Antibody variants against a YdhG-like domain-containing protein

The starting design is an antibody Fv, with a heavy chain (HC) and a light chain (LC), modelled against strands and loops of a YdhG-like domain-containing protein from Actinomycetes. All structures and binding effects here are computed rather than measured, and may be mistaken.

Target sequence: MGDVDKILEKGGALTRQVHELLLELFPDAVLTADDENIGYGTTTGYKGLKFTVAPFSGYVRLGIAGGAALDDPANLMQGTGKVHRHLKVRSAGQLADPALRDLLAAALE

Starting design: VH: QVQLVQSGAEVKKPGASVKVSCKASGYTFTYYDMHWVRQAPGQGLEWMGYIDPEDGETNYHQNFKDRVTMTRDTSISTAYMELSRLRSDDTAVYYCARNRSAFSPLGQLDPWGQGTTVTVSS VL: DIVMSQSPSSLSASVGDRVTITCKSSQSVFDEDWGQNSLAWYQQKPGKSPKLLIYWGDTLQSGVPDRFSGSGSGTDFTLTISSLQPEDFATYYCQQGKTSITFGQGTKLEIK

Computed backbone of the complex, before any changes:
């Protein structure tokens, strides 16, 4: 069983739905995983990283590398770091929001 | 199941070199930086550097930069640390230790190998 | 290098006691790019390799008993054992990883 599959099993349906959205937007992603996160990037590890996905009780944490520099007119992102941001996905309905898709597309440039 | 198994104890004379191996299992070897840390008898822990096993890029602590070489063989999931021009104060236990996170350079280490005792005596 | 100073260097305590160990860094270990403190706590028993207890300053590593906790930020950090058990006899190290990794000098905990 691959490391990515372990995270998807832990996180259940919502985590899988976030994963599938990211692969739709970023089909050439190089996938990696540690015990907590799936990473989506141009290379393995934090070099080239674009997104992370981690399941939590009640939500999926979607990390956005470089998110601090992105316009966020819908105020979807959280975090206080100078470079990275994240958002919490609590329901599948949030994944249908075009503002979310626009934000994720902008993170890919 | 995630495990780091190191090569056995070494006894060396001053001026020699030692090469310690660290075989990884239970995870994808190339995803995580591998660190080397040593501990002299009765002393604390001293970080020596790390290697990124994906591309072989290294970062050495300045105190070891001119004597240490870290390498890896991805085909057997094994990292190596070689220390040259050994001195008696290089007597220590040498540990490999994996970066806990694949995605953050924040340097928390888990797991650790069992350690390799290197004794340098004149 | 960032200097990590632990206090106390050693202590003795009884089973059931609450124990605190402090760690002070010469400069902030908060990593602004990752939004986390780059601070870990390790337990080392004689003849064994170190074991990670706490990462990011306050987050319990999987499989570590919840009597261990970490707190603090920036330059001042505390490891707490809420009810000391006989198996907690060990040396404890704090460690920063923001720049070159450095460790505190260690705190030896003896059980009375």
């Amino acid at each position: 069983m691959g490391d990515v599959d372990k995270i998807l099993e832990k996180g259940g349906a919502l985590t899988r739905q976030v994963h599938e959205l990211l692969l739709e937007l970023f089909p050439d992603a190089v996938l990696t995983a540690d015990d907590e996160n799936i990473g989506y990037g141009t290379t393995t590890g934090y070099k080239g990283l674009k997104f992370t996905v981690a399941p939590f009780s009640g939500y999926v944490r979607l990390g956005i590398a470089g998110g601090a520099a992105l316009d966020d007119p819908a105020n979807l992102m959280q975090g206080t770091g100078k470079v990275h941001r994240h958002l919490k996905v609590r329901s599948a309905g949030q994944l249908a929001d075009p503002a979310l898709r626009d934000l994720l597309a902008a993170a890919l440039e | 199941q995630v495990q780091l198994v190191q090569s056995g104890a070494e006894v060396k004379k001053p001026g020699a070199s030692v090469k310690v191996s660290c075989k990884a299992s239970g995870y994808t070897f190339t995803y995580y930086d591998m660190h080397w840390v040593r501990q002299a008898p009765g002393q604390g822990l001293e970080w020596m550097g790390y290697i990124d096993p994906e591309d072989g890029e290294t970062n050495y602590h300045q105190n070891f930069k001119d004597r240490v070489t870290m390498t890896r063989d991805t085909s057997i999931s094994t990292a190596y640390m070689e220390l040259s021009r050994l001195r008696s104060d290089d007597t220590a236990v040498y540990y490999c230790a994996r970066n806990r996170s694949a995605f953050s350079p924040l340097g928390q280490l888990d797991p650790w190998g069992q350690g390799t005792t290197v004794t340098v005596s004149s | 290098d960032i200097v990590m100073s632990q206090s106390p260097s050693s202590l003795s305590a009884s089973v059931g006691d609450r124990v605190t160990i402090t760690c002070k860094s010469s400069q902030s270990v908060f990593d602004e790019d990752w939004g986390q403190n780059s601070l870990a706590w390790y337990q080392q028993k004689p003849g064994k390799s170190p074991k990670l207890l706490i990462y990011w300053g306050d987050t319990l590593q999987s499989g570590v008993p919840d009597r261990f906790s970490g707190s603090g930020s920036g330059t001042d950090f505390t490891l707490t054992i809420s009810s000391l058990q006989p198996e907690d006899f060990a040396t404890y190290y704090c460690q920063q990883g923001k720049t070159s990794i450095t460790f505190g000098q260690g705190t030896k905990l003896e059980i009375k």

Numbering is sequential along each chain, and residues without an HC or LC tag are the target's. In CDR-H3, HC F103 lies against T32, A33, D34, N37, I38, G39, G45 and L49, while HC R100 pairs with E36. In CDR-H2, HC D52, HC D55 and HC E57 form salt bridges with K47. CDR-L1 meets the loop from K82 to H84.

1. Is the mutant with Y to E at HC position 31 a poorer binder than the starting design? No, it is predicted to bind far better, and it becomes the current lead. In CDR-H1, the tyrosine rests on T32 and T44, and the glutamate here on T32 alone. Elsewhere, HC D33 gains contact with Y46 as HC A102 loses its backbone hydrogen bond to it, LC E32 shifts from K82 to G81, and LC D33 reaches G81. Removing the bulky ring may let the interface settle differently.

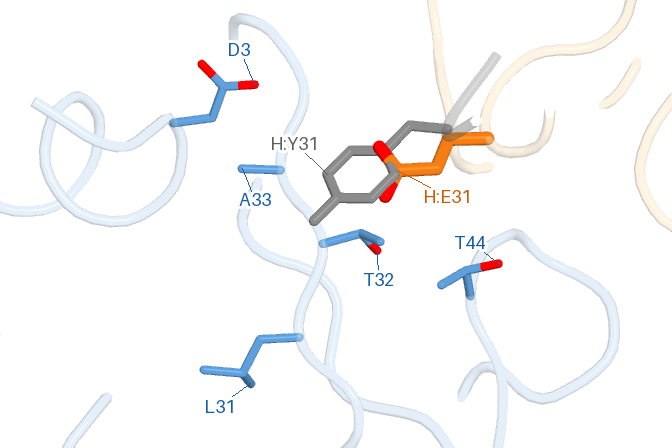
Y to E at HC position 31 near T32 and T44, with the old side chain gray, the new one orange and target residues blue. Here and below, any dashes link polar atoms that lie close in one sampled model; some don't hold up in repeat predictions, and the text doesn't count them.

2. Does D to N at LC position 33 make binding tighter or looser than the current lead's? Far looser, by prediction. This CDR-L1 aspartate lies against G81, V83 and H84 and hydrogen-bonds to the backbone of K82, V83 and H84. Asparagine keeps only the V83 contact. The loop probably offers backbone NH groups that suit a charged carboxylate better than a neutral amide.

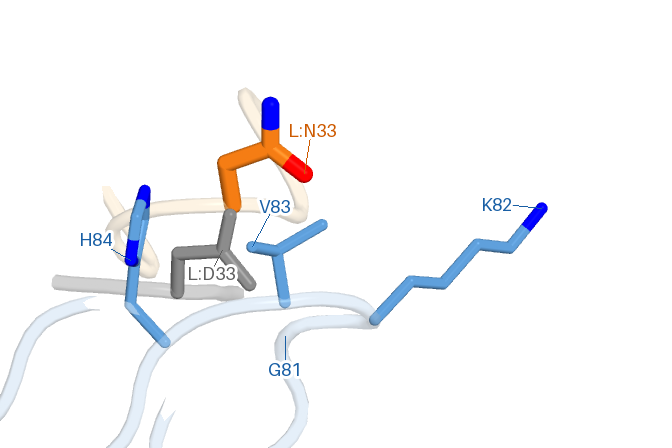
D to N at LC position 33, beside G81, K82, V83 and H84.

3. Would you agree that A to Y at HC position 102, with P to L at HC position 105, makes a better binder? No, predicted binding is far worse. In the current lead's CDR-H3, the alanine sits against D34 and bonds to it through its own backbone, while the proline rests on Y46. The mutant cannot be placed reliably on the target. Larger side chains may crowd the site, or the loop may need proline's stiffness, but the edits cannot be judged apart.

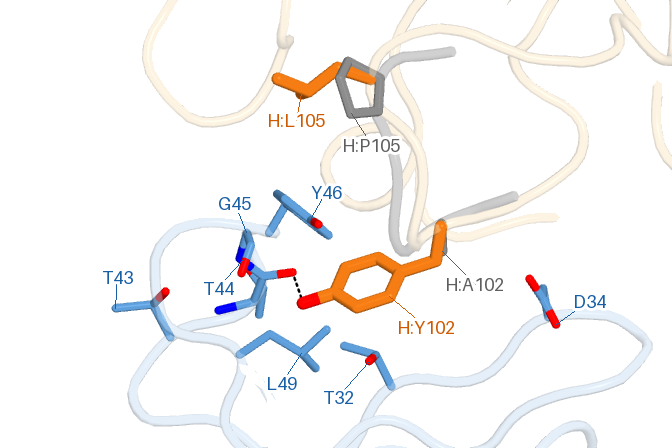
A to Y at HC position 102 and P to L at HC position 105, near D34 and Y46.

4. Is it true that E to S at HC position 54, with F to N at HC position 103, weakens binding? Yes, the predicted loss is large. In CDR-H2, serine gives up the glutamate's hydrogen bond to T44. Asparagine hydrogen-bonds to N37 and the T32 backbone but leaves most of the phenylalanine's patch uncovered. That lost packing is a plausible cause, though this pair does not isolate it.

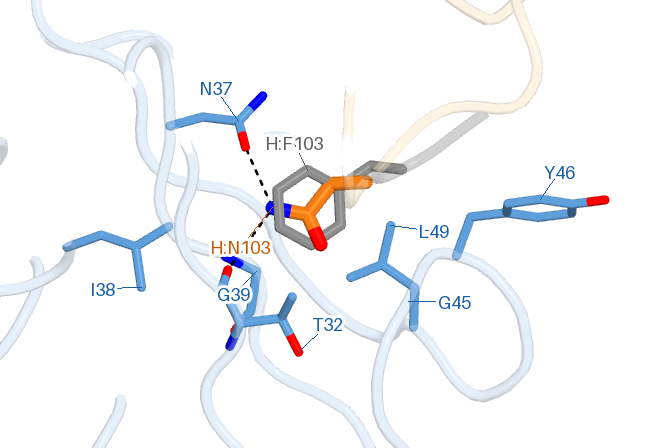
F to N at HC position 103, among T32, N37, G39 and L49.

5. Is the mutant with E to T at HC position 54 a poorer binder than the current lead? No, it is predicted to be about equivalent, and the lead stays. Threonine only grazes T44, so the glutamate's hydrogen bond there seems to be worth little. This points toward HC position 103 as the likelier trouble in mutant 4.

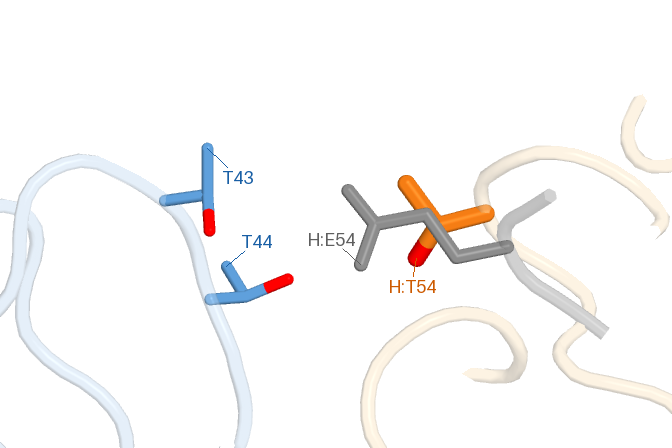
E to T at HC position 54, beside T43 and T44.

6. With E to L at HC position 54 and E to D at HC position 57, does the antibody bind more tightly or more loosely? More tightly, as modelled, and both edits pass into the current lead. Leucine loses the hydrogen bond to T44 and scarcely meets it, while the shorter aspartate keeps the salt bridge to K47. These contacts do not explain the gain, and neither edit can take the credit alone.

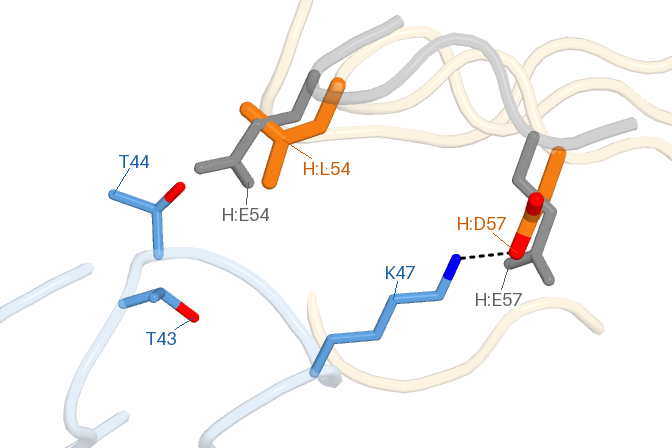
E to D at HC position 57 and E to L at HC position 54, with T43, T44 and K47.

7. Is it fair to claim that F to S at HC position 103 improves on the current lead? No, the mutant is expected to bind far worse. The phenylalanine covers a broad patch that includes G39 and G45, where the absence of side chains can let a flat ring lie close to the backbone. With serine, no dependable binding arrangement emerges. A small polar group probably cannot fill that space.

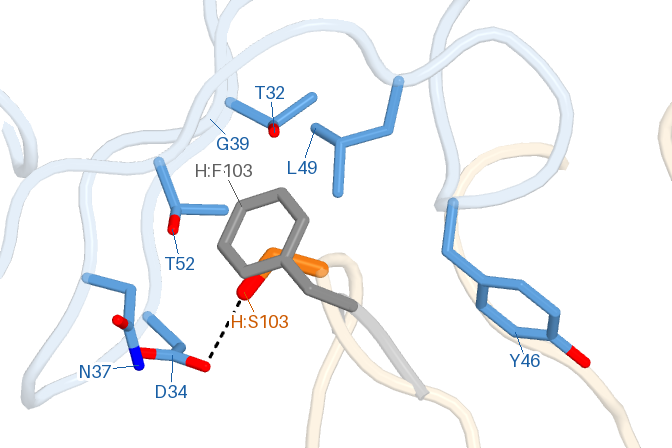
F to S at HC position 103, with T32, D34, N37, G39 and L49.

8. Would a colleague be right to expect poorer binding from T to F at HC position 28 with D to E at LC position 33? Yes, far poorer in the prediction. The CDR-H1 threonine has no lasting contact with the target, whereas the aspartate holds the backbone from K82 to H84. The mutant's placement is uncertain, so its contacts are unknown. Glutamate may be too long for that loop, though the new phenylalanine could also contribute.

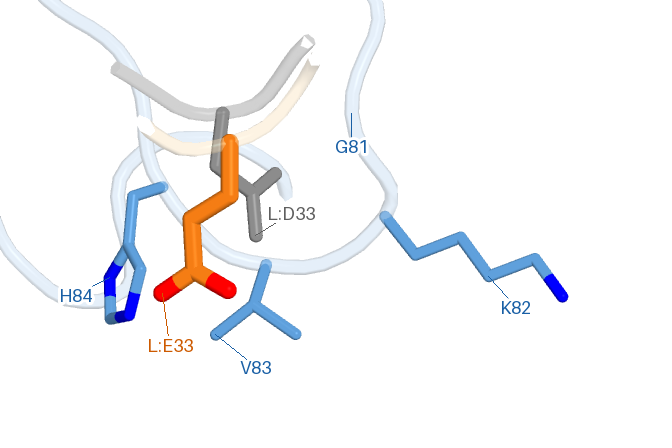
D to E at LC position 33 near G81 to H84, with the mutant laid onto the earlier design's pose.

9. Is the mutant with D to W at HC position 55 and S to Y at HC position 101 a poorer binder? Yes, its computed binding is weaker. Tryptophan lies against K47 but cannot keep the aspartate's salt bridge. In CDR-H3, tyrosine merely brushes D34, to which the serine hydrogen-bonds. Each edit trades a polar interaction for bulk, and either could account for the loss.

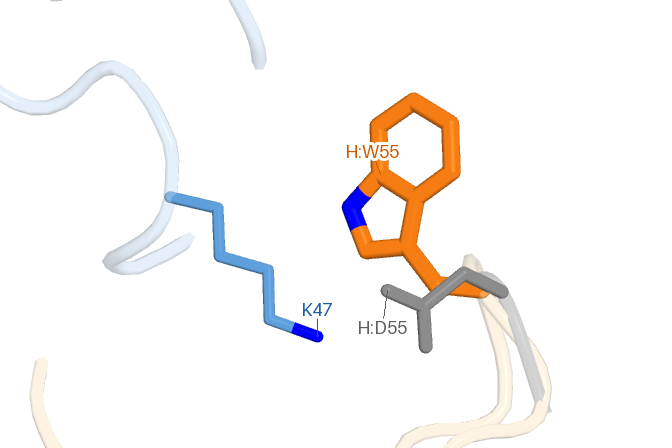
D to W at HC position 55, beside K47.

10. Does E to R at HC position 31, with D to E at LC position 33, tighten or loosen binding? It is predicted to loosen it greatly. In the current lead, HC E31 rests on T32 and T44 and LC D33 nestles against G81 to H84, but the mutant yields no trustworthy complex. The long, positive arginine may do harm. Still, the LC edit is shared with mutant 8, which adds to the suspicion that length matters there.

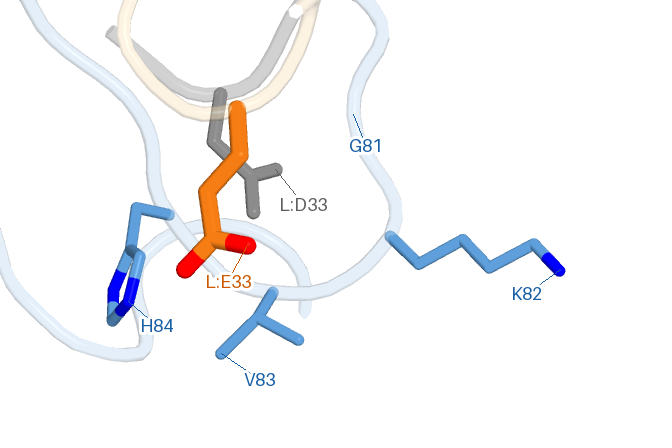
D to E at LC position 33 beside G81 to H84, with the mutant superimposed on the earlier design's pose.

11. Would you agree that D to S at HC position 52, with D to N at LC position 31, gives a better binder? No, modelled binding is far worse. Serine loses the salt bridge to K47 and makes no firm contact in its place. Packing of HC D33 on Y46 and of HC A102 on D34 also goes, although HC A102 gains a backbone hydrogen bond with Y46. LC position 31 has no stable target contact before or after, but it might shape CDR-L1, so the cause stays open.

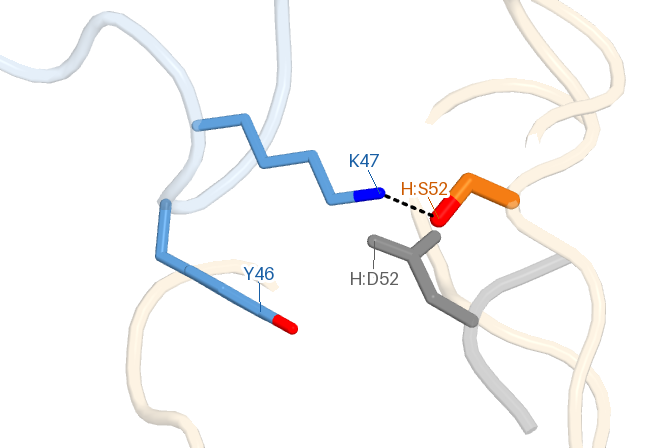
D to S at HC position 52, near Y46 and K47.

12. Is it true that D to N at HC position 52 makes a poorer binder than the current lead? No, it is predicted to bind far more strongly, and this mutant takes over as the lead. Asparagine exchanges the K47 salt bridge for a hydrogen bond to Y46. HC A102 gains a backbone bond with Y46, HC D55 closes against K47, and LC W34 reaches T52, while HC F103 leaves A33. With HC D55 and HC D57 already pairing with K47, a neutral amide may ease the crowding of negative charge while engaging the tyrosine.

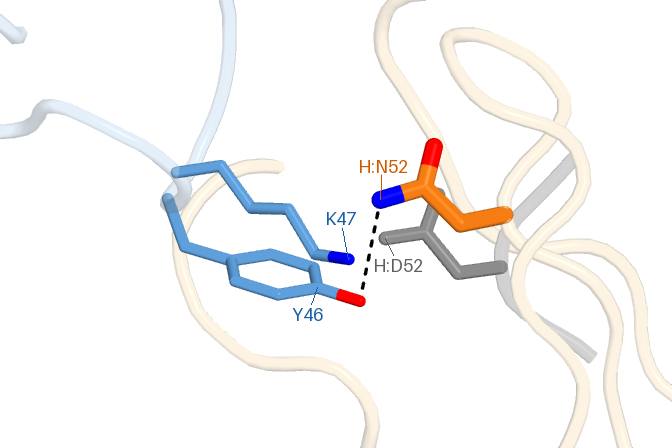
D to N at HC position 52, near Y46 and K47.

13. Is the mutant with N to D at HC position 52 and F to Y at HC position 103 a poorer binder? Yes, it is computed to be far poorer. Aspartate returns to K47, and the contacts gained in mutant 12 disappear. Tyrosine keeps most of the ring's packing and adds hydrogen bonds to T32, A33 and G39. Undoing the asparagine could explain the loss by itself, so the tyrosine's own effect is unclear, except that it does not make up the difference.

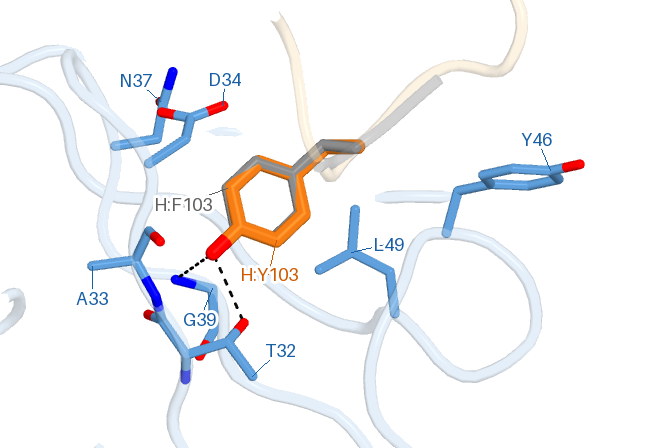
F to Y at HC position 103, among T32, A33, D34, N37, G39 and L49.

14. Does the mutant with E to S at HC position 31 bind more tightly or more loosely? Neither, as predicted binding is about the same, and the current lead stands. The glutamate rests on T32, whereas serine only skims T32, T44 and G45. Packing of HC D55 on K47 and of LC W34 on T52 is lost at no clear cost. The gain in mutant 1 therefore probably owes more to removing tyrosine than to adding a charge.

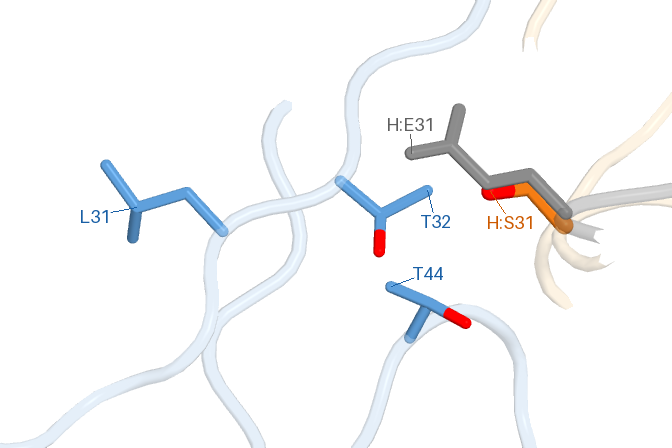
E to S at HC position 31, near L31, T32 and T44.

The best design overall is mutant 12, predicted to bind far better than the start, with a confidently modelled interface. Its edits are all in the HC: Y to E at position 31, D to N at position 52, E to L at position 54 and E to D at position 57.

Final design: VH: QVQLVQSGAEVKKPGASVKVSCKASGYTFTEYDMHWVRQAPGQGLEWMGYINPLDGDTNYHQNFKDRVTMTRDTSISTAYMELSRLRSDDTAVYYCARNRSAFSPLGQLDPWGQGTTVTVSS VL: DIVMSQSPSSLSASVGDRVTITCKSSQSVFDEDWGQNSLAWYQQKPGKSPKLLIYWGDTLQSGVPDRFSGSGSGTDFTLTISSLQPEDFATYYCQQGKTSITFGQGTKLEIK

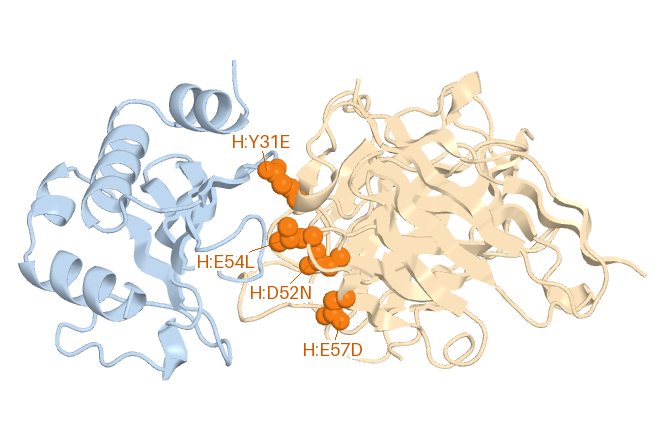
The whole final complex, with the target pale blue, the binder pale orange and the side chains that differ from the start as orange spheres.

What does this target want from a binder? The predictions favor phenylalanine at HC position 103, covering the patch around T32, G39 and L49, and aspartate at LC position 33, holding the backbone from K82 to H84. They favor asparagine at HC position 52 for Y46, alongside acids at HC positions 55 and 57 for K47. The best design also keeps HC R100 against D35 and E36, though no edit tests it. HC position 31 does better with glutamate or serine than with tyrosine, and HC position 54 seems tolerant.

The predictions disfavor a small polar residue at HC position 103 and asparagine at LC position 33. Less certainly, since the evidence comes from paired edits, they also disfavor glutamate at LC position 33, serine at HC position 52, and added bulk at HC positions 55, 101, 102 and 105.